# A minibinder for an Hpt domain, mutation by mutation

The starting design is a 73-residue minibinder that lays two helices, joined by a loop, across a mostly helical face of an Hpt domain-containing protein from Cyclobacteriaceae. All structures and binding outcomes here are predictions, with no experimental measurements behind them.

Target sequence: MYQFISESSIYQYFGEDDPDMIREMIQIILDTNIHDLQELPLFYQENDFLTIKKRCHKAKPSMSYIGAVKTRKLLEEIEENLESSQALNEKLQAQLVSIKQELGDFLETVSK

Starting design: LKEQKRETKRQIRAVFRAMNAVNVDNDKNGKETKETKEAKEEEAVAMEDAYEAEFVTLVARLNALTALEKALQ

Backbone model:
Amino acid sequence: MYQFISESSIYQYFGEDDPDMIREMIQIILDTNIHDLQELPLFYQENDFLTIKKRCHKAKPSMSYIGAVKTRKLLEEIEENLESSQALNEKLQAQLVSIKQELGDFLETVSK
Amino acid sequence: LKEQKRETKRQIRAVFRAMNAVNVDNDKNGKETKETKEAKEEEAVAMEDAYEAEFVTLVARLNALTALEKALQ
């Protein structure tokens, strides 16, 4: 029972019968999309809205694949309101902390 | 067939890695113009969209192969 991610979505996209595939794909998401989004505050400090837009756009498919539809919608809102999205990013950062924990918990169940 | 699933999974891994690598070409010198940065962003978005479409196609293929395996149990 997760707040943001969906087990059924993960199984649908990454293969319900292949724990190694699931683990590899989730690790890529953690190492790239989640990591890249956690760096967004640095780019807000520099007013580098192009980088912010690029990273949000890149992460949207992965949010769908893990079923984090609320987070995908938040990314869309940030892209649509870049220069006024500071508060949206604060919400995003809180969601990312929860998503990292949920993905870690899910990976423990898959290893069984 | 098992070999077809293994190959499809290899392709999925490769496409997903490529999709996530699109943003690696940062300008480390910081001398790009605004217009050049915007052009690169448009190309990156187009490449990411193309990779996503290929990813979805390969996932559909994997799911069809898995369904066939279950039917042949």

On the binder's first helix, Lys5, Lys9, Arg13 and Arg17 pair with acidic target residues, while Phe16 rests against target Met25, Ile28, Ile29 and Tyr65. The second helix runs from target Leu50 and Lys54, past His57 and Pro61, to Tyr13 and Phe14.

Each design is built from and compared with the best so far, called the working design.

## N20Y/V45P

What happens with tyrosine in the first helix and proline in the second?

Result: The pair is predicted to be harmful. Tyr20 still touches target Thr32, Asn33 and Lys58 but lacks Asn20's hydrogen bonds to them. Pro45 loses valine's contact with target His57 and may distort its helix. Either mutation could be responsible.

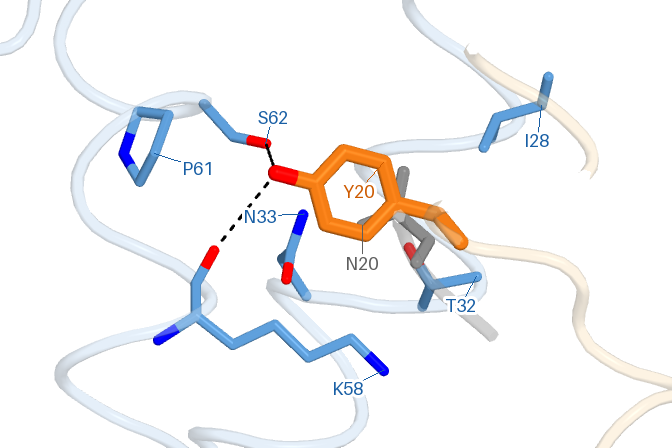
N20Y beside target Thr32, Asn33 and Lys58, with the old side chain gray, the new one orange and target residues blue. Here and below, any dashes link polar atoms that lie close in one sampled model; a bond that most other predictions lack is treated as absent in the text.

## N23Q/E41D

What about a longer amide in the loop and a shorter acid in the second helix?

Result: This is predicted to be harmless, with no real gain. Gln23 reaches target Asp36 and Lys58, while Asp41 gives up target Leu50 and forms a salt bridge with Lys54. New polar contacts need not improve a design.

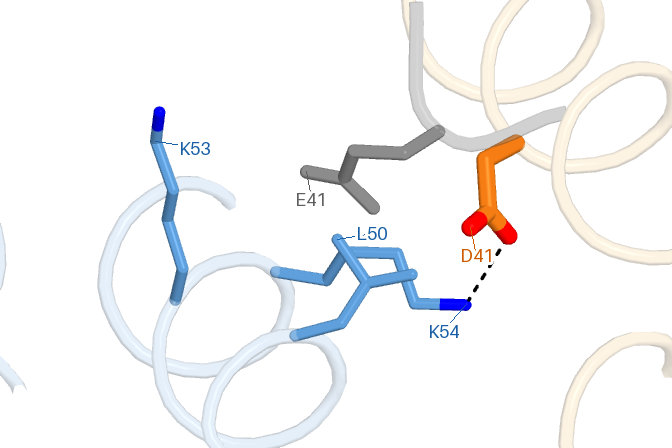
E41D near target Leu50, Lys53 and Lys54.

## F16L/N20L

How does the first helix fare with two new leucines?

Result: Together they are predicted to be harmful. Phe16's ring and Asn20's hydrogen-bonding amide are gone, but the binder cannot be placed reliably, so the new contacts are unknown.

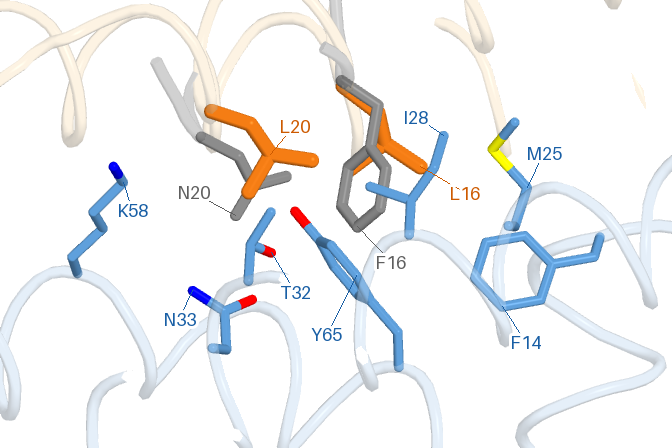
F16L and N20L with target Met25, Ile28, Thr32, Asn33 and Tyr65.

## F55R

What does arginine do in place of the second helix's phenylalanine?

Result: It is predicted to be very harmful. Phe55 lies against target Phe14, Met25 and Tyr65, and with arginine no dependable binding arrangement emerges. A charge probably suits this greasy patch poorly.

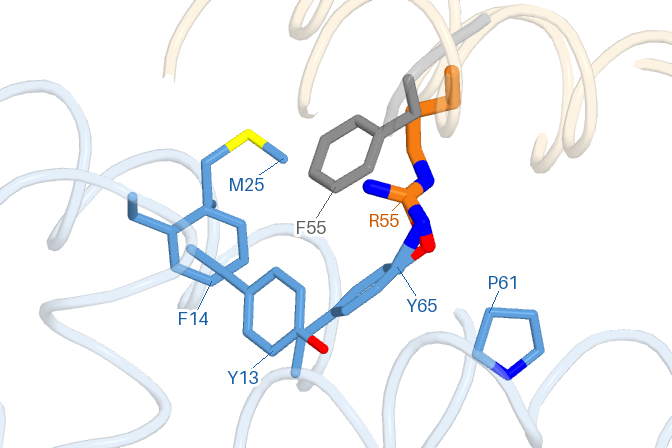
F55R with target Phe14, Met25 and Tyr65.

## R13Y/E52L

What if each helix trades a charge for a more hydrophobic side chain?

Result: The trade is predicted to be very harmful. It removes Arg13's salt bridge to target Glu24 and replaces Glu52 beside target Pro61. The resulting complex is too uncertain to show which matters.

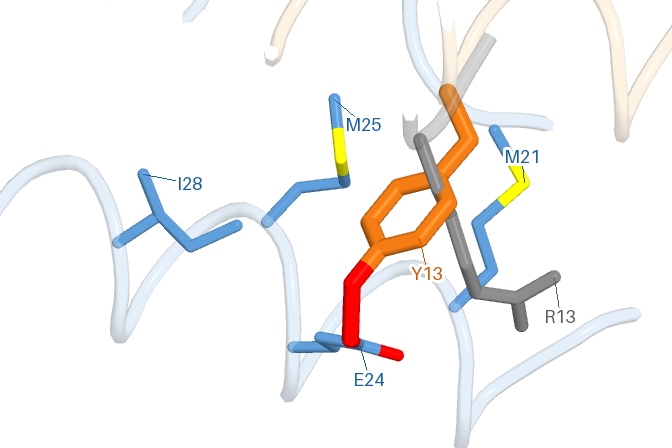
R13Y near target Met21, Glu24, Met25 and Ile28.

## N23P/E42K

Does a loop proline with a charge reversal in the second helix make a difference?

Result: The combination is predicted to be harmless but no better. Asn23 only grazes target Lys54, and Pro23 makes no lasting contact. Neither glutamate nor lysine at binder position 42 steadily engages the target.

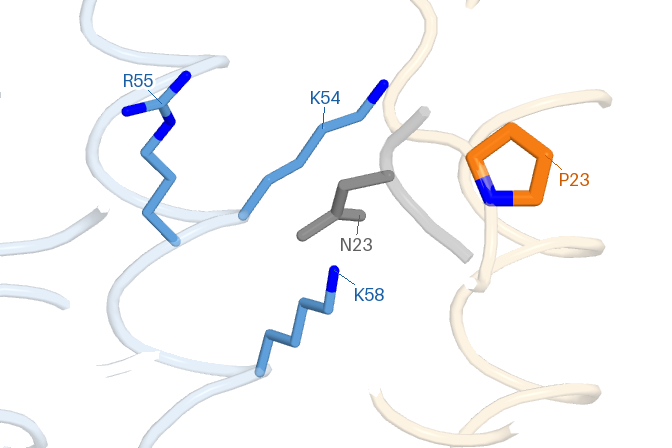
N23P near target Lys54, Arg55 and Lys58.

## R13T/V45Y

What comes of a smaller side chain on the first helix and a larger one on the second?

Result: The predicted effect is neutral. Thr13 loses the salt bridge to target Glu24, while Tyr45 keeps target His57 and adds Lys53. The changes may offset each other, or both may matter little.

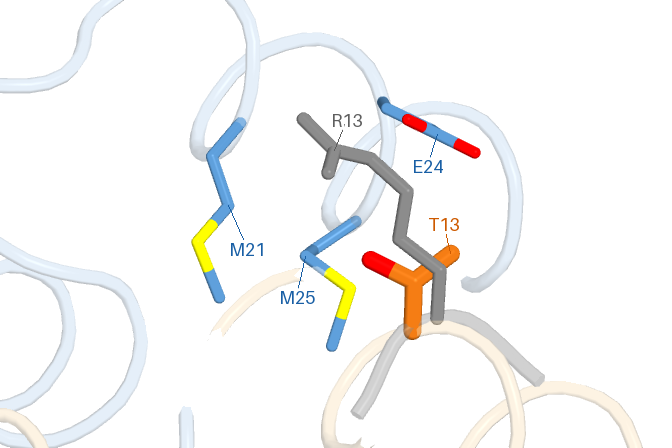
R13T beside target Met21, Glu24 and Met25.

## E48I

How does isoleucine compare with glutamate midway along the second helix?

Result: E48I is predicted to be very helpful, and this becomes the working design. Glu48 lies against target Lys58 without a steady salt bridge, whereas Ile48 covers both His57 and Lys58. Binder Met19 also gains target Pro61, and binder Val24 gains a backbone hydrogen bond to target Lys54.

Lysine carries its charge at the end of a hydrocarbon stem. That stem and the histidine ring probably offer a surface better matched by a nonpolar partner.

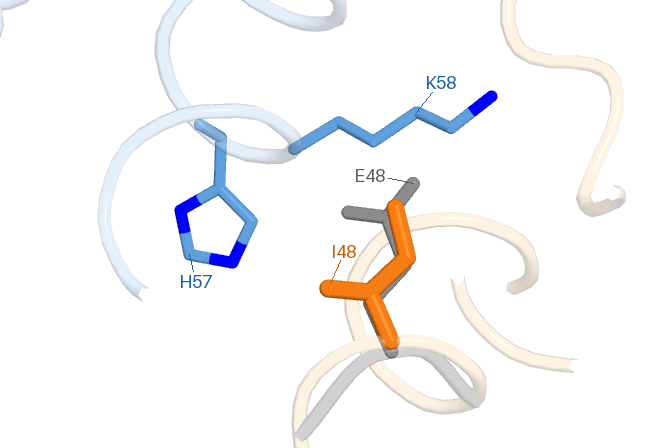
E48I beside target His57 and Lys58.

## E41A/E52D

What follows from shortening two glutamates on the second helix?

Result: The pair is predicted to be helpful, and both mutations join the working design. Ala41 still touches target Leu50 and Lys54, though Glu41's salt bridge to target Lys53 is lost. Asp52 stays against target Pro61 and adds a hydrogen bond to Tyr65. That bond could explain the gain, but neither mutation is tested alone.

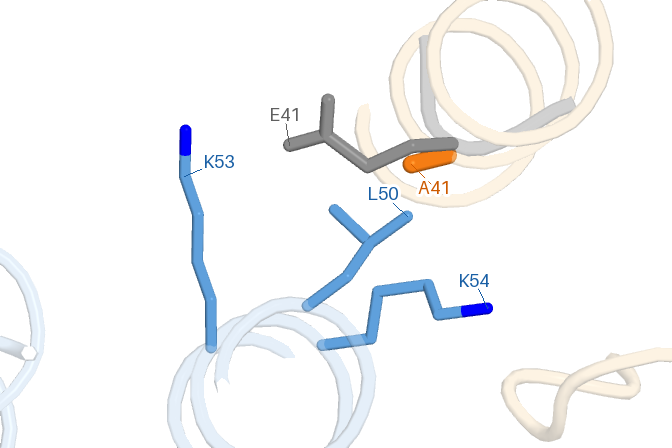
E41A with target Leu50, Lys53 and Lys54.

## V24A/A41L

What if the loop loses bulk while the second helix gains it?

Result: This is predicted to be harmless, leaving things about level. Leu41 adds contact with target Lys53. Ala24 loses valine's contacts with target Arg55 and Lys58 and the backbone bond to Lys54, possibly cancelling any benefit.

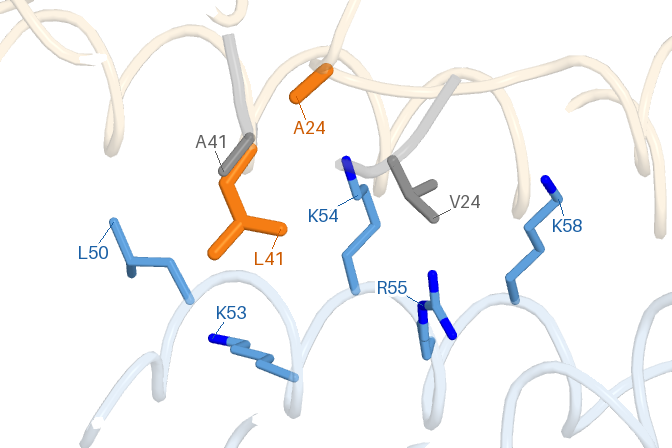
V24A and A41L with target Leu50, Lys53, Lys54, Arg55 and Lys58.

## K34E/V45Y

How does Tyr45 fare alongside a charge reversal early in the second helix?

Result: Little change is predicted. Binder position 34 has no steady partner either way. Tyr45 extends from target His57 to Lys53 and Lys54, but the wider footprint brings no evident advantage.

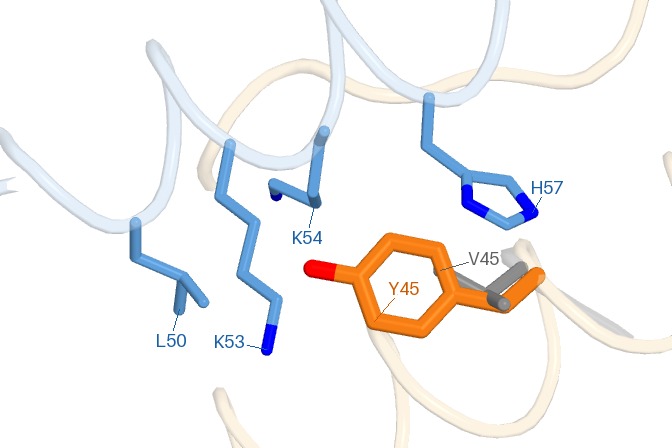
V45Y near target Lys53, Lys54 and His57.

## R13F/F55S

What happens when the first helix gains a phenylalanine and the second loses one?

Result: The exchange is predicted to be very harmful. Phe13 reaches target Phe14 but cannot form the salt bridge to Glu24. Ser55 hydrogen-bonds to target Tyr65, giving up ring packing against Phe14 and Tyr65. Given F55R, and the tolerated loss of Arg13 in R13T/V45Y, removing Phe55 is the likelier cause.

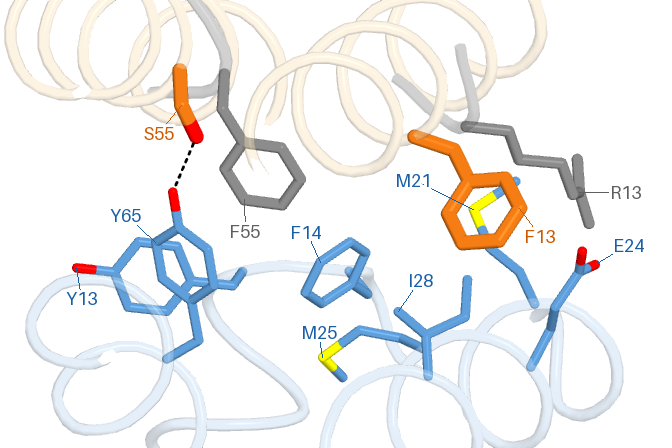
R13F and F55S with target Phe14, Met21, Glu24, Met25 and Tyr65.

## D25E/V45Y

What does a longer loop acid do in company with Tyr45?

Result: These mutations are predicted to be harmless, without improving the design. Glu25 keeps aspartate's salt bridge to target Arg55 and adds a backbone hydrogen bond to Lys54. Tyr45 again spreads over target Lys53, Lys54 and His57. The added contacts do not explain the flat outcome.

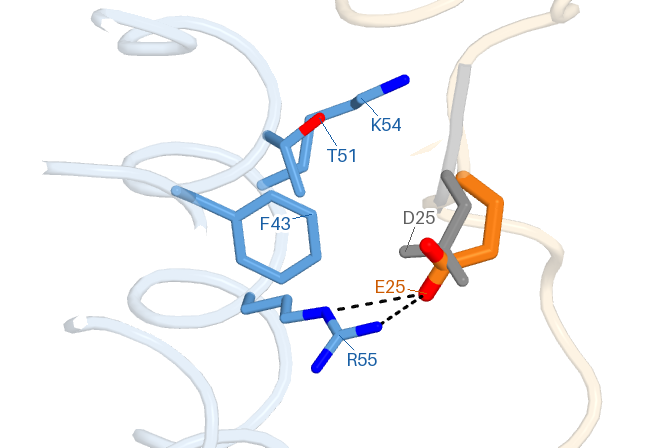
D25E near target Thr51, Lys54 and Arg55.

## F16L/D49A

What is the effect of trimming a side chain on each helix?

Result: The trimming is predicted to be harmful. Leu16 holds target Met25 and Ile28 but misses Ile29 and Tyr65, which phenylalanine reaches. Ala49 loses aspartate's hydrogen bond to target His57. Both losses may contribute.

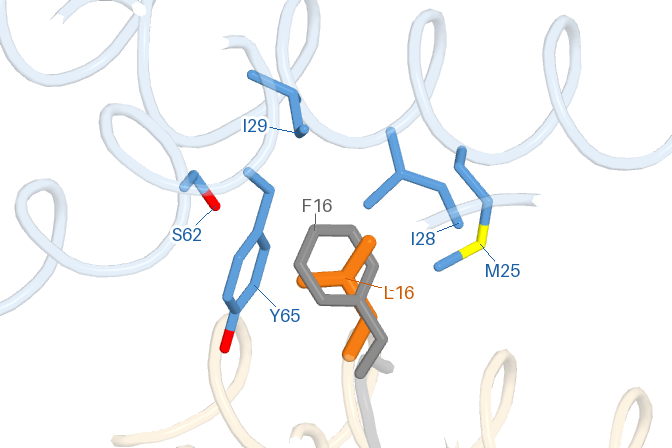
F16L among target Met25, Ile28, Ile29 and Tyr65.

## N26L

How does leucine compare with asparagine in the loop?

Result: The swap is predicted to be harmless and about even. Asn26's hydrogen bonds to target Asp48, Thr51 and Lys54 give way to nonpolar contact with Leu50, which may compensate.

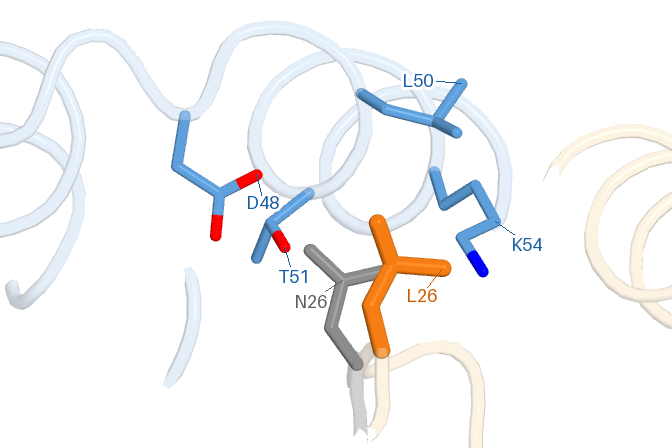
N26L with target Asp48, Leu50, Thr51 and Lys54.

## N20M/N23P

What do methionine and proline do where the first helix meets the loop?

Result: They are predicted to be helpful, and both enter the working design. Met20 gives up asparagine's hydrogen bonds to target Thr32 and Asn33, but lies along Ile28, Thr32, Asn33 and Lys58 and keeps the backbone bond to Lys58. Pro23 just brushes target Lys54.

A flexible nonpolar chain may fit this surface well. N23P made no evident difference alongside E42K, which points toward Met20, though the proline could matter in this newer background.

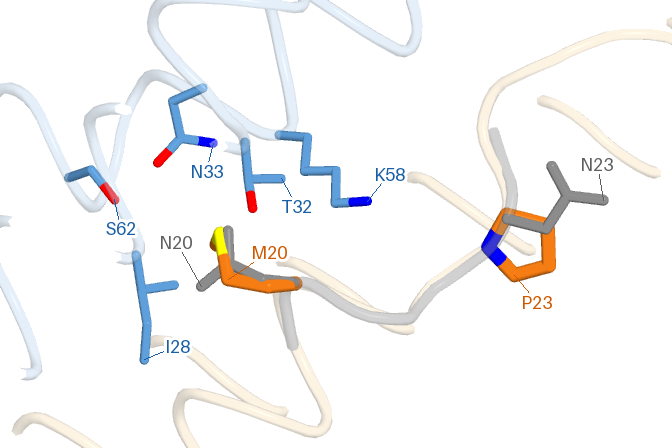
N20M and N23P with target Ile28, Thr32, Asn33 and Lys58.

## F16L/D52M

What happens when Leu16 is paired with a methionine on the second helix?

Result: This design's mutations are predicted to be very harmful. Leu16 again falls short of target Ile29 and Tyr65, while Met52 keeps target Pro61 but loses the hydrogen bond to Tyr65. Loosening both helices' hold on that tyrosine may explain the size of the drop.

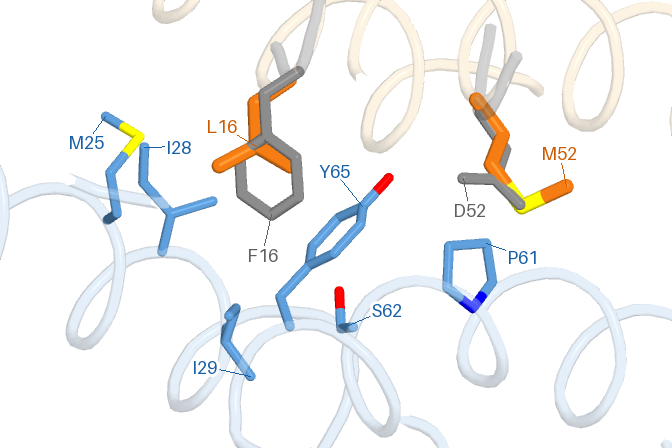
F16L and D52M with target Met25, Ile28, Ile29, Pro61 and Tyr65.

## The final design: N20M/N23P/E41A/E48I/E52D

The best design carries these five mutations. It is predicted to be far better than the start, and its interface is modelled with confidence.

Final sequence: LKEQKRETKRQIRAVFRAMMAVPVDNDKNGKETKETKEAKAEEAVAMIDAYDAEFVTLVARLNALTALEKALQ

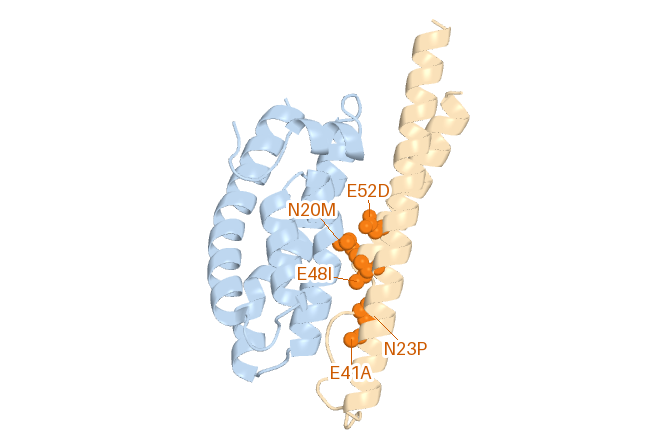
The final complex, with the target pale blue, the binder pale orange and side chains that differ from the start as orange spheres.

## What this target wants

The predictions favor a hydrophobic center built from both binder helices: Phe16 against target Met25, Ile28, Ile29 and Tyr65, Phe55 against target Phe14 and Tyr65, and Ile48 across target His57, Lys58 and Pro61. Single mutations support Ile48 and Phe55. The evidence for Phe16 comes from paired mutations, as does that for a flexible Met20, a small Ala41 and a short Asp52 that hydrogen-bonds to target Tyr65.

Around that center, basic residues on the first helix meet target Asp18 and Glu24, and binder Asp25 meets target Arg55. The loop and binder positions 41 and 45 accept several side chains, but extra contacts there bring little predicted benefit.

The predictions disfavor a charge like arginine's at binder position 55. They also disfavor the designs that shrink either phenylalanine, make position 52 nonpolar or put proline at position 45, although each of those changes comes with a second mutation.